# A helical minibinder against a Streptomyces carrier protein

The starting design was a 93-residue minibinder that laid its second and third helices against a carrier domain-containing protein from Streptomyces. All structures were computed, and each mutation's effect was deduced from how a structure prediction model rated the interface, with nothing measured.

Target sequence: MQRLELTDLTRILRFWGGEEECVELTEDVQDLYWDELGYDSLSVLQTTGSIERKFDVLLDGELFELGDTPRRYLELVNRVLGSRAAV

Starting binder sequence: SSKNLRFLKKFKEKVEKEVEELKEEGKPEEVVRDAKRLARNLEKYIEYLIKINASEKMKKRAIELGIKFLEYIAEEHPEEFKELAKEVEELQN

Predicted complex (target, then binder):
């Protein structure tokens, strides 16, 4: 079953952010808040919508608030994706 | 009083009408879903912007992101979304 990897998330964020250079999402920055990394909540909301399209899932609109770091965000998204694969 | 928030709401309303028109025309489910996703994105932007009492600059960013998503799906389904994209662009002026 597909999972969202950190590199996938980084690519999507950069595509939709489309603005000034943002910090690359490496393992060592996964616990920083989104705004510390240069991502605002609109970029994350758009990224969430793109993930919904890519995997044909519905994600909680509060994902930005609950997934306030890249690590927590990936955990929440992958929990949804994993529950579809959990048979 | 917010022109940009009013624009976003009109944008969402136009997309919602497009969803219904696509259904009535019997368009593929993939196309209808993309229109629904855009409407959902716009709804989430509007809700968030209201929640934080956002600046006009931030409202304009939300408009730009909505238009970018519309352009993205219009590249895959130009027949179905090309006219909507033109209408939104004209509304912006």
């Amino acid at each position: 079953m597909q999972r969202l990897e950190l590199t996938d998330l980084t690519r999507i964020l950069r595509f939709w952010g489309g603005e000034e250079e943002c910090v690359e999402l490496t393992e060592d920055v996964q616990d920083l808040y989104w705004d510390e990394l240069g991502y605002d909540s609109l970029s994350v909301l758009q990224t969430t919508g793109s993930i919904e399209r890519k995997f044909d899932v519905l994600l909680d609109g509060e994902l930005f608030e609950l997934g306030d770091t890249p690590r927590r965000y990936l955990e929440l998204v992958n929990r949804v994706l994993g529950s579809r694969a959990a048979v | 009083s917010s022109k940009n928030l009013r624009f976003l709401k009109k944008f969402k309303e136009k997309v919602e009408k497009e969803v219904e028109e696509l259904k009535e025309e019997g368009k593929p489910e993939e196309v209808v879903r993309d229109a629904k996703r855009l409407a959902r994105n716009l709804e989430k932007y509007i809700e968030y912007l209201i929640k934080i009492n956002a600046s006009e600059k931030m409202k304009k960013r939300a408009i730009e992101l909505g238009i970018k998503f519309l352009e993205y799906i219009a590249e895959e389904h130009p027949e179905e979304f090309k006219e909507l994209a033109k209408e939104v662009e004209e509304l912006q002026n």

Binder helix 2 stretched from the target's charged Glu52, Arg53 and Asp56 to its hydrophobic Leu42 and Leu45. Helix 3 ran back across target Asp40 and Leu42, past Phe15 and Trp16, to Arg53. Each design below was made from, and compared with, the best so far, called the incumbent.

## Around target Arg53

Y72R, in helix 3, was strongly disfavored by the calculation. Binder Tyr72 had rested against target Phe15, Trp16 and Arg53, and with arginine there no reliable complex emerged. Placing one positive side chain beside another probably caused repulsion.

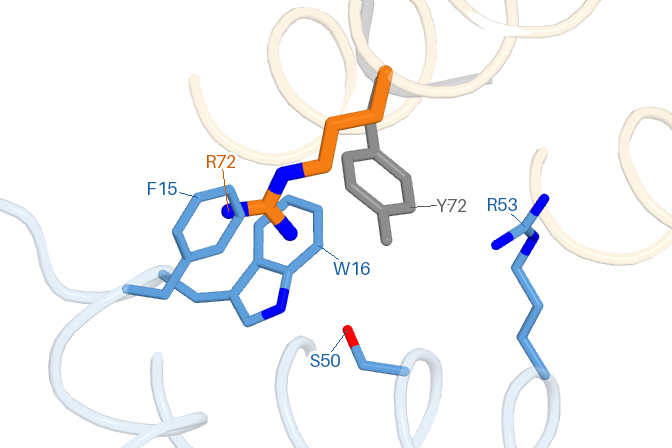
Y72R overlaid on the earlier pose near target Phe15, Trp16 and Arg53, with the old side chain gray, the new one orange and target residues blue. Throughout, dashed lines are the polar contacts of just the one model drawn; some don't hold up in repeat predictions, and the text doesn't count them.

The R37Y design was predicted to bind much more tightly and became the incumbent. Arg37, in binder helix 2, had formed a salt bridge with target Asp56 but lay close to the like charge of Arg53. Tyrosine lay against target Glu52, Arg53 and Asp56 and hydrogen-bonded to Asp56 and the Val57 backbone, while binder Arg33 gained packing against target Asp56. The neutral ring plausibly relieved repulsion while keeping a polar anchor.

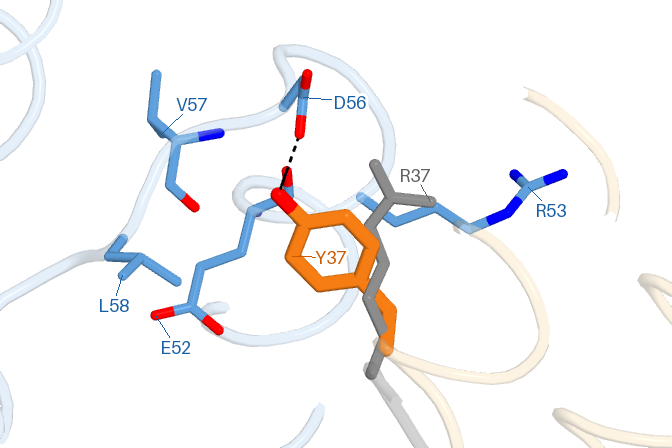
R37Y beside target Glu52, Arg53, Asp56 and Val57.

For D34Q+Y37I+Y45N, the predicted effect was negative. Binder Gln34 replaced a salt bridge to target Arg53 with a hydrogen bond and packing, and Ile37 lacked the tyrosine's hydrogen bonds. Binder Asn45 still hydrogen-bonded to target Gln46 but no longer covered Leu45. Any of these losses could have outweighed the packing gained along helix 3.

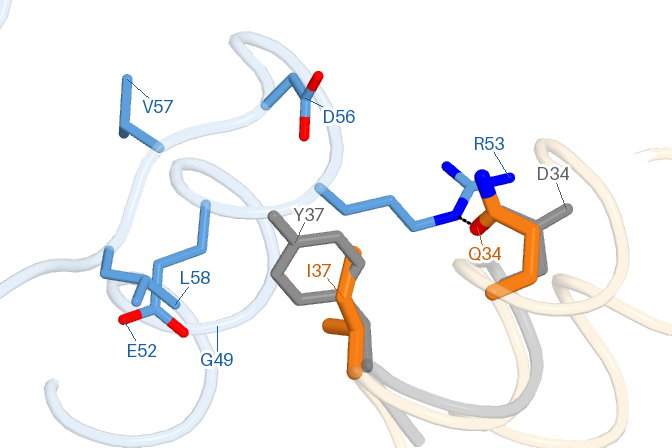
Y37I and D34Q near target Glu52, Arg53 and Asp56.

M58K+Y72M left predicted binding about the same and was not retained. Binder Lys58 stayed against target Leu42 and added a salt bridge to Asp40, while Met72 touched target Trp16 and Arg53. Elsewhere, binder Tyr48 lost its hydrogen bond to target Ser41, so gains and losses may have canceled.

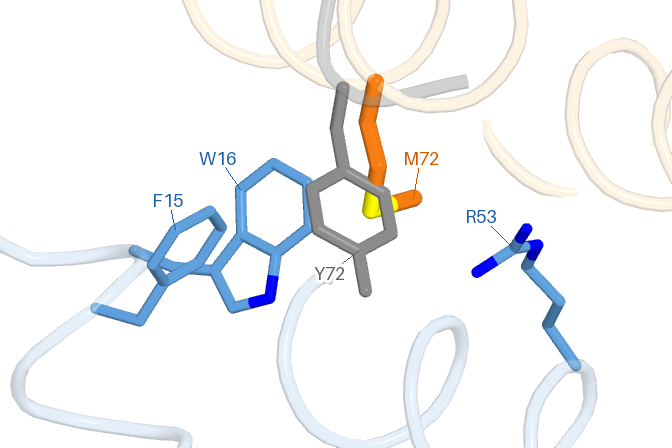
Y72M with target Phe15, Trp16 and Arg53.

The calculation heavily disfavored Y45F+K68I+I73P, which had no dependable docking arrangement. The mutations removed the binder's Tyr45 hydroxyl, a partner for target Gln46, and its Lys68 amine, a partner for the target Phe15 backbone. Binder Ile73 had only grazed target Arg53, but proline lacks a backbone amide hydrogen and may have disrupted helix 3.

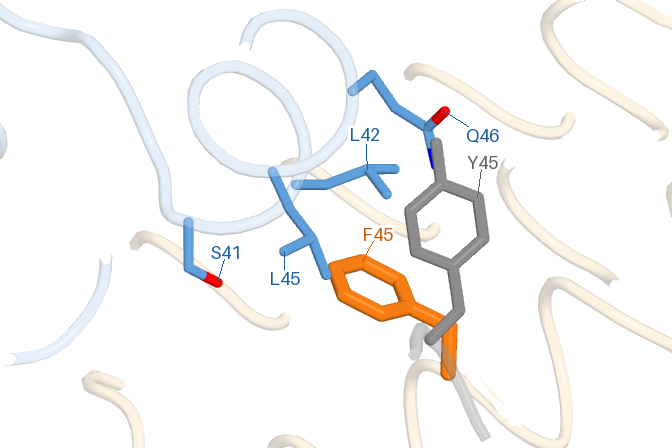
Y45F near target Leu42, Leu45 and Gln46.

Y72D alone was essentially neutral in the calculation, so the incumbent stood. Aspartate traded the ring's packing against target Phe15 and Arg53 for a salt bridge to Arg53. This position apparently did not need an aromatic side chain, although it had not tolerated a positive one.

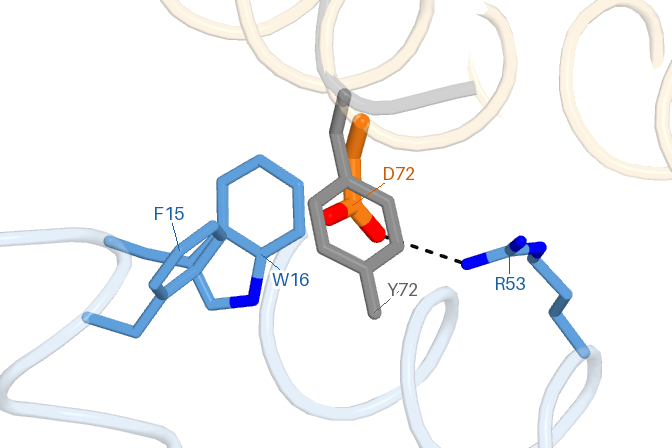
Y72D facing target Phe15, Trp16 and Arg53.

R33I had a large negative predicted effect. Binder Arg33 had lain against target Asp56 and formed a salt bridge with it, and the isoleucine variant could not be placed with confidence. This single mutation suggested that the charge pair mattered considerably.

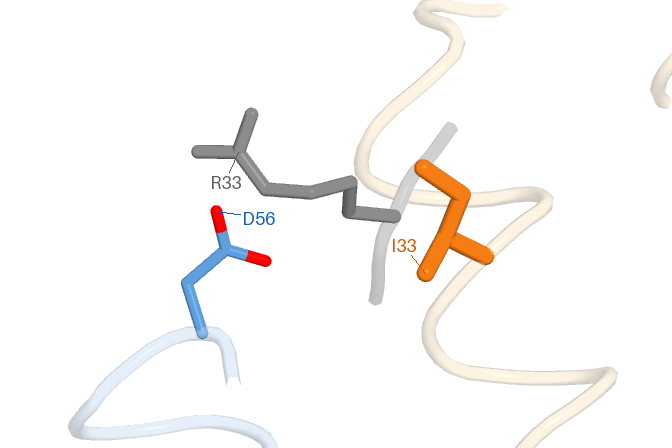
R33I opposite target Asp56.

With D34V+F69S, the binder was predicted to bind far more weakly, and its position became uncertain. Valine could not reproduce the salt bridge from binder Asp34 to target Arg53. Serine was probably too small to replace binder Phe69 against target Trp16 and Arg53, though the two effects were not separated.

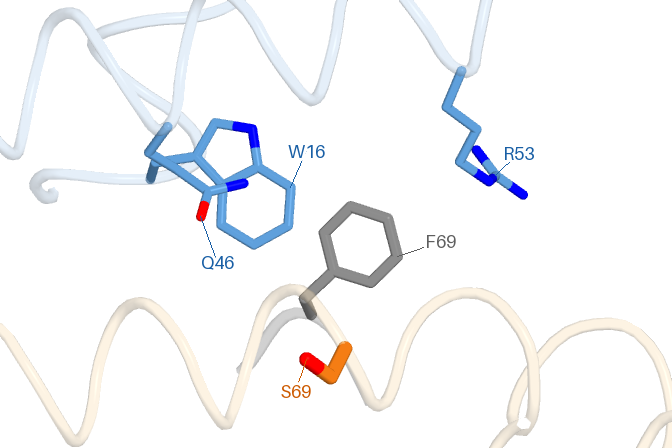
F69S overlaid on the earlier pose near target Trp16, Gln46 and Arg53.

## The central face and its charged flanks

Y45A+E76A made little predicted difference and was not carried forward. The binder gave up Tyr45's contacts with target Leu42, Leu45 and Gln46, along with Glu76's salt bridge to target Arg53. New packing by binder Asp34, Lys44 and Phe69 may have compensated, and neither original side chain appeared essential.

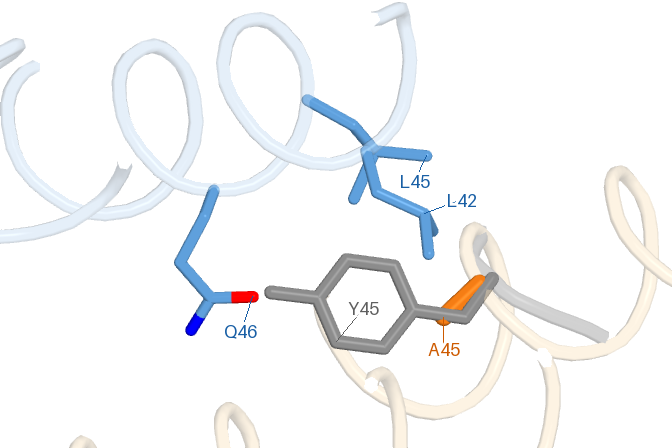
Y45A beside target Leu42, Leu45 and Gln46.

The calculation neither favored nor disfavored N41I+L65F+F69Y, leaving the incumbent in place. Binder Ile41 reached target Leu45, Phe65 added contact with target Trp16, and Tyr69 kept the phenylalanine's partners. More hydrophobic contact thus brought no evident benefit.

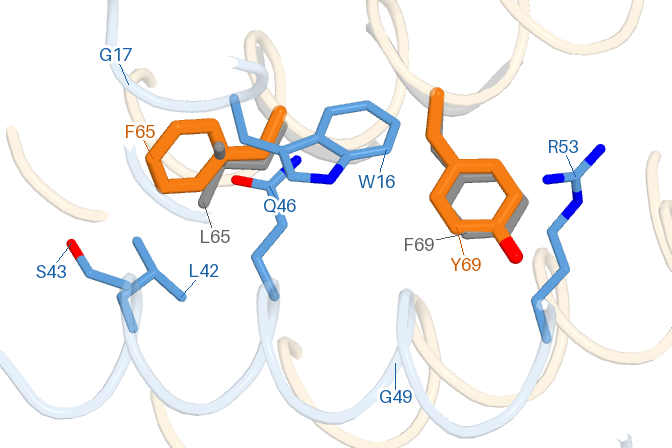
L65F and F69Y among target Trp16, Leu42, Gln46 and Arg53.

A62V+K68E was sharply disfavored and yielded no convincing modelled complex. Binder Ala62 had sat against target Leu42, where a branched side chain might have been crowded. Glutamate, for its part, could not donate the hydrogen bond that binder Lys68 had made to the target Phe15 backbone.

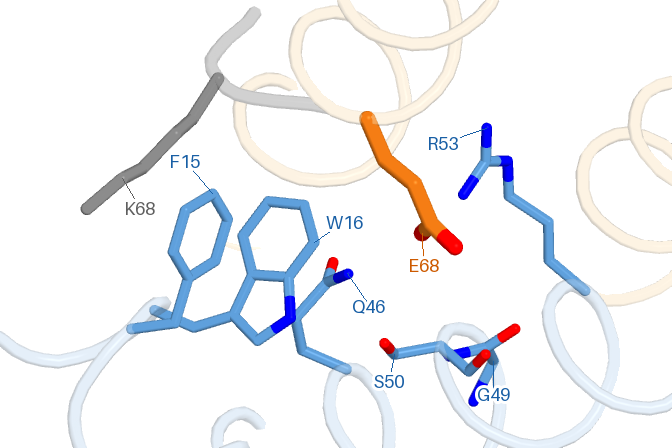
K68E overlaid on the earlier pose near target Phe15 and Trp16.

The predicted effect of Y37R+Y45F+Y48D was strongly negative, with no well-defined binding mode. The design restored the less favorable arginine near target Arg53 and removed a hydroxyl that had bonded to target Gln46. It also put a carboxylate where binder Tyr48 had covered target Ser41, Leu42 and Leu45, probably a poor setting for a charge.

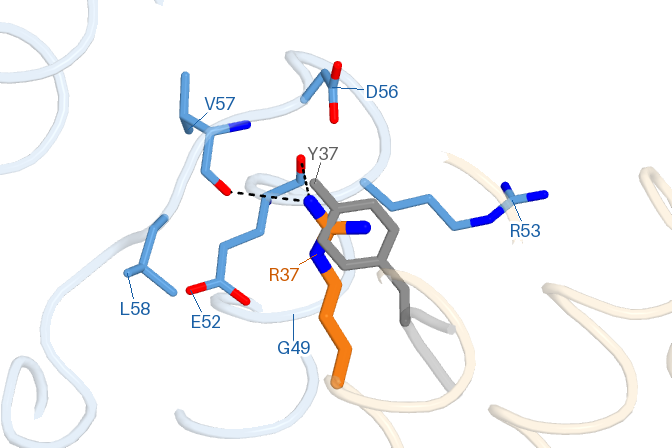
Y37R near target Glu52, Arg53 and Asp56.

Much weaker binding was predicted for Y37I+R40K+N41G, whose placement was unreliable. Besides losing Tyr37, the binder lost Arg40, which had paired with target Glu52, touched Leu58 and hydrogen-bonded to the Leu59 backbone. Lysine kept the charge without arginine's broad, flat hydrogen-bonding group. Binder Asn41 had made little contact, but glycine may have loosened helix 2.

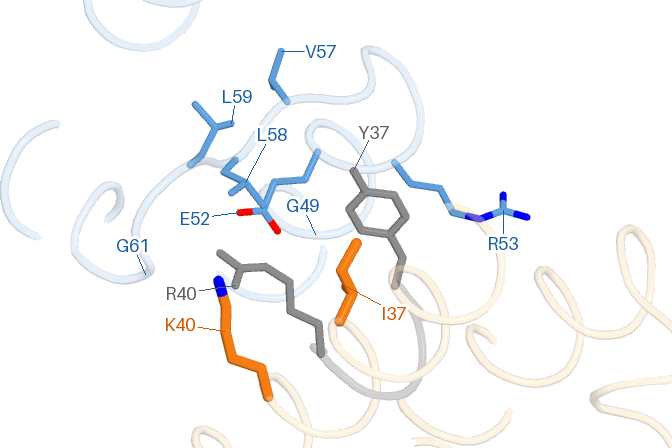
Y37I and R40K with target Glu52, Arg53, Leu58 and Leu59.

N41S+Y48T+R61Y was disfavored by a wide margin in the calculation. Binder Tyr61 still touched target Leu42 but lacked arginine's salt bridge to Asp40 and hydrogen bond to Ser43. Binder Thr48 reached only target Leu45, and position 41 remained marginal. Packing of binder Tyr37 against target Asp56 and of binder Ala62 against target Leu42 also disappeared, so the losses spanned the interface.

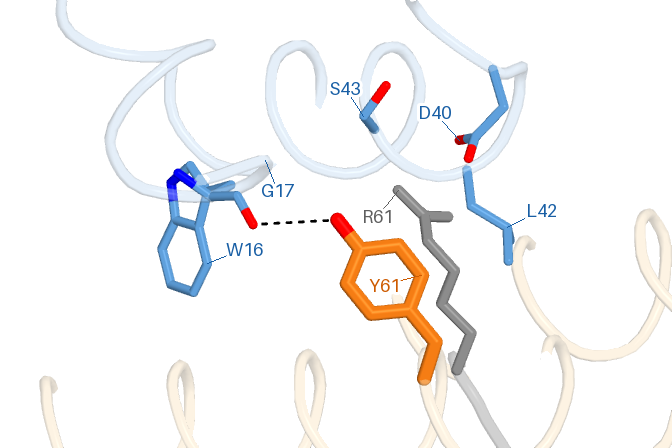
R61Y beside target Asp40, Leu42 and Ser43.

For Y37E+K68R, the predicted effect was large and negative, and no trustworthy complex formed. Glutamate replaced the binder's ring with a negative charge near target Glu52 and Asp56, a likely source of repulsion. Binder Arg68 could in principle still have bonded to the target Phe15 backbone, but its own effect was unknown.

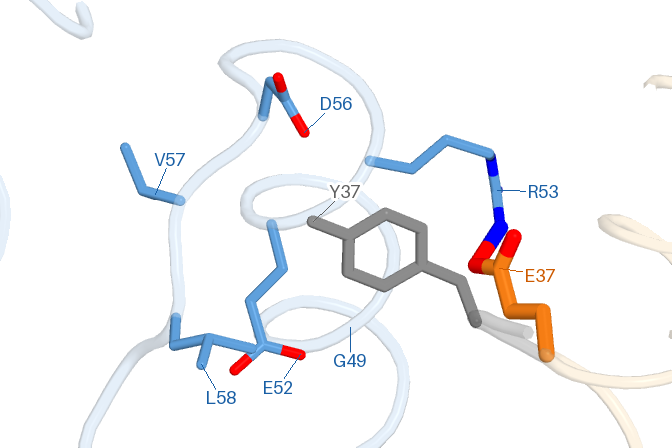
Y37E among target Glu52, Arg53 and Asp56.

The R33F+R40L+Y72R design was predicted to bind far more weakly and lacked a credible orientation. It removed the binder's salt bridges to target Asp56 and Glu52 and again placed arginine near target Arg53. All three mutations ran against the target's charge pattern, and each could have contributed.

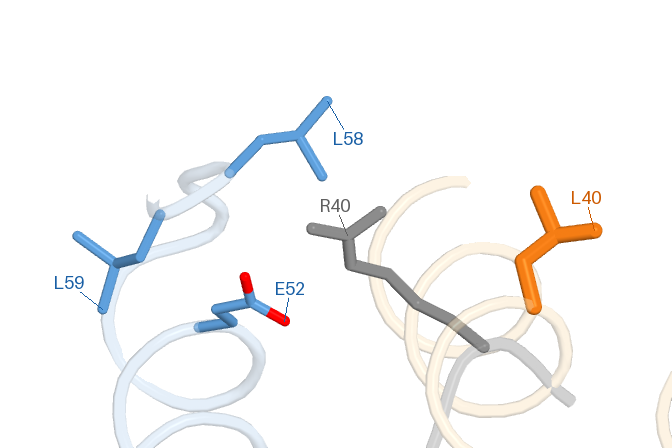
R40L overlaid on the earlier pose near target Glu52, Leu58 and Leu59.

## The patch at target Leu42 and Leu45

Y48M+I63R was favored by the calculation and became the incumbent, with Tyr37 retained. Binder Met48 kept contact with target Leu42 and Leu45 but lost the hydrogen bond to Ser41, while binder Lys44 gained packing against target Leu45. Position 63, in helix 3, made no persistent target contact before or after. The contacts did not clearly explain the gain or show which mutation produced it.

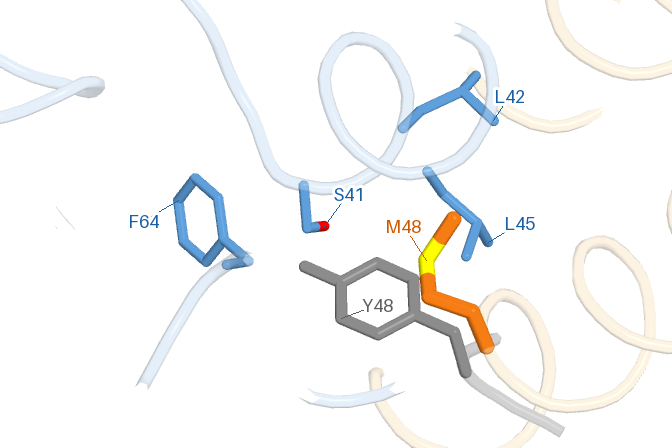
Y48M near target Ser41, Leu42, Leu45 and Phe64.

Y45L+M48Y+Y72D had a positive predicted effect, and this design took over as incumbent, keeping Tyr37 and Arg63. Binder Leu45 lay against the target's Leu45 and Gln46. The restored Tyr48 recovered its hydrogen bond to target Ser41 and also reached Phe64, while binder Asp72 touched target Phe15 and paired with Arg53. Target Gln46 gained hydrogen bonds from binder Asn41 and the Leu65 backbone. Because Y72D alone had been neutral earlier, the benefit may have depended on the combination.

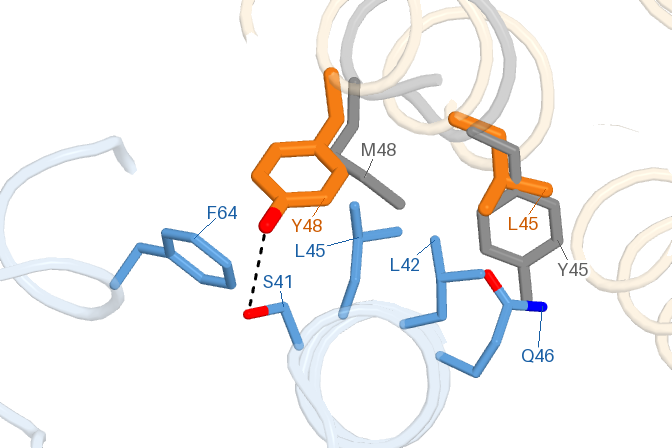
M48Y and Y45L against target Ser41, Leu42, Leu45, Gln46 and Phe64.

Y48L produced no appreciable change in predicted binding and was not adopted. Leucine touched target Ser41 and Leu45 but gave up the hydrogen bond and the contacts with Leu42 and Phe64. A smaller hydrophobic side chain seemed sufficient here.

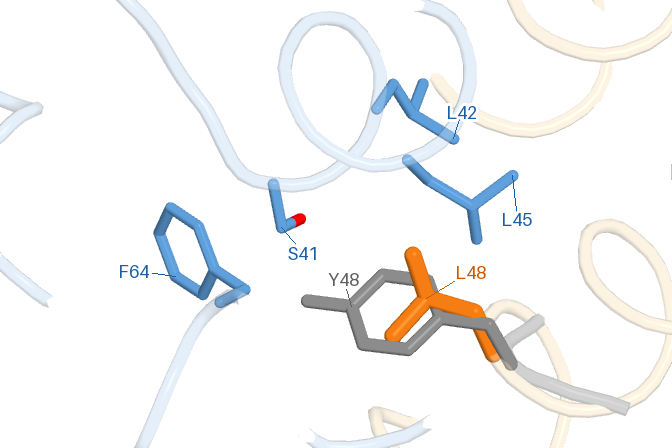
Y48L beside target Ser41, Leu42, Leu45 and Phe64.

## The whole interface

The best design carried R37Y+Y45L+I63R+Y72D and was predicted to bind much more tightly than the start, through a confidently modelled interface.

Final binder sequence: SSKNLRFLKKFKEKVEKEVEELKEEGKPEEVVRDAKYLARNLEKLIEYLIKINASEKMKKRARELGIKFLEDIAEEHPEEFKELAKEVEELQN

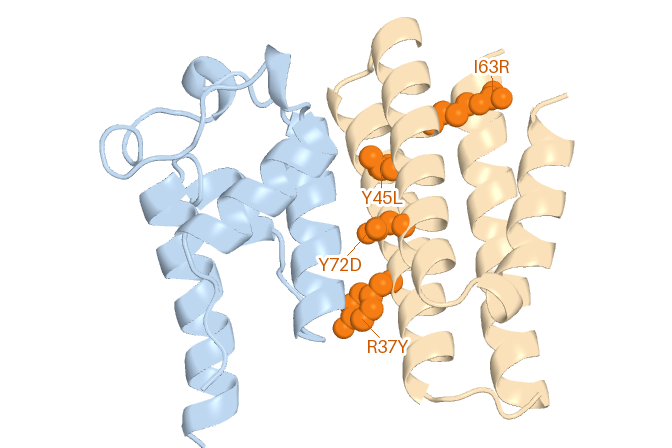
The final complex, with the target pale blue, the binder pale orange and side chains that differ from the start as orange spheres.

The predictions favored a binder that matched the target's mixed charges. The clearest evidence was for tyrosine at binder position 37, spanning target Glu52, Arg53 and Asp56, and arginine at 33, paired with target Asp56. Position 72 accepted tyrosine, methionine or aspartate beside target Arg53.

Combined mutations gave less direct support for keeping binder Asp34, Arg40 and Arg61 as salt-bridge partners, Lys68 as a donor to the target backbone, a small Ala62 and an aromatic ring at 69. Over the target's leucines, the predictions favored a sizable, largely hydrophobic side chain at binder position 48. Position 45 held leucine in the best design but also tolerated alanine.

The changes to avoid, by these predictions, were arginine at 37 or 72 and loss of the charge at 33. More tentatively, they included acidic side chains at 37, 48 or 68, and proline or glycine within the binding helices.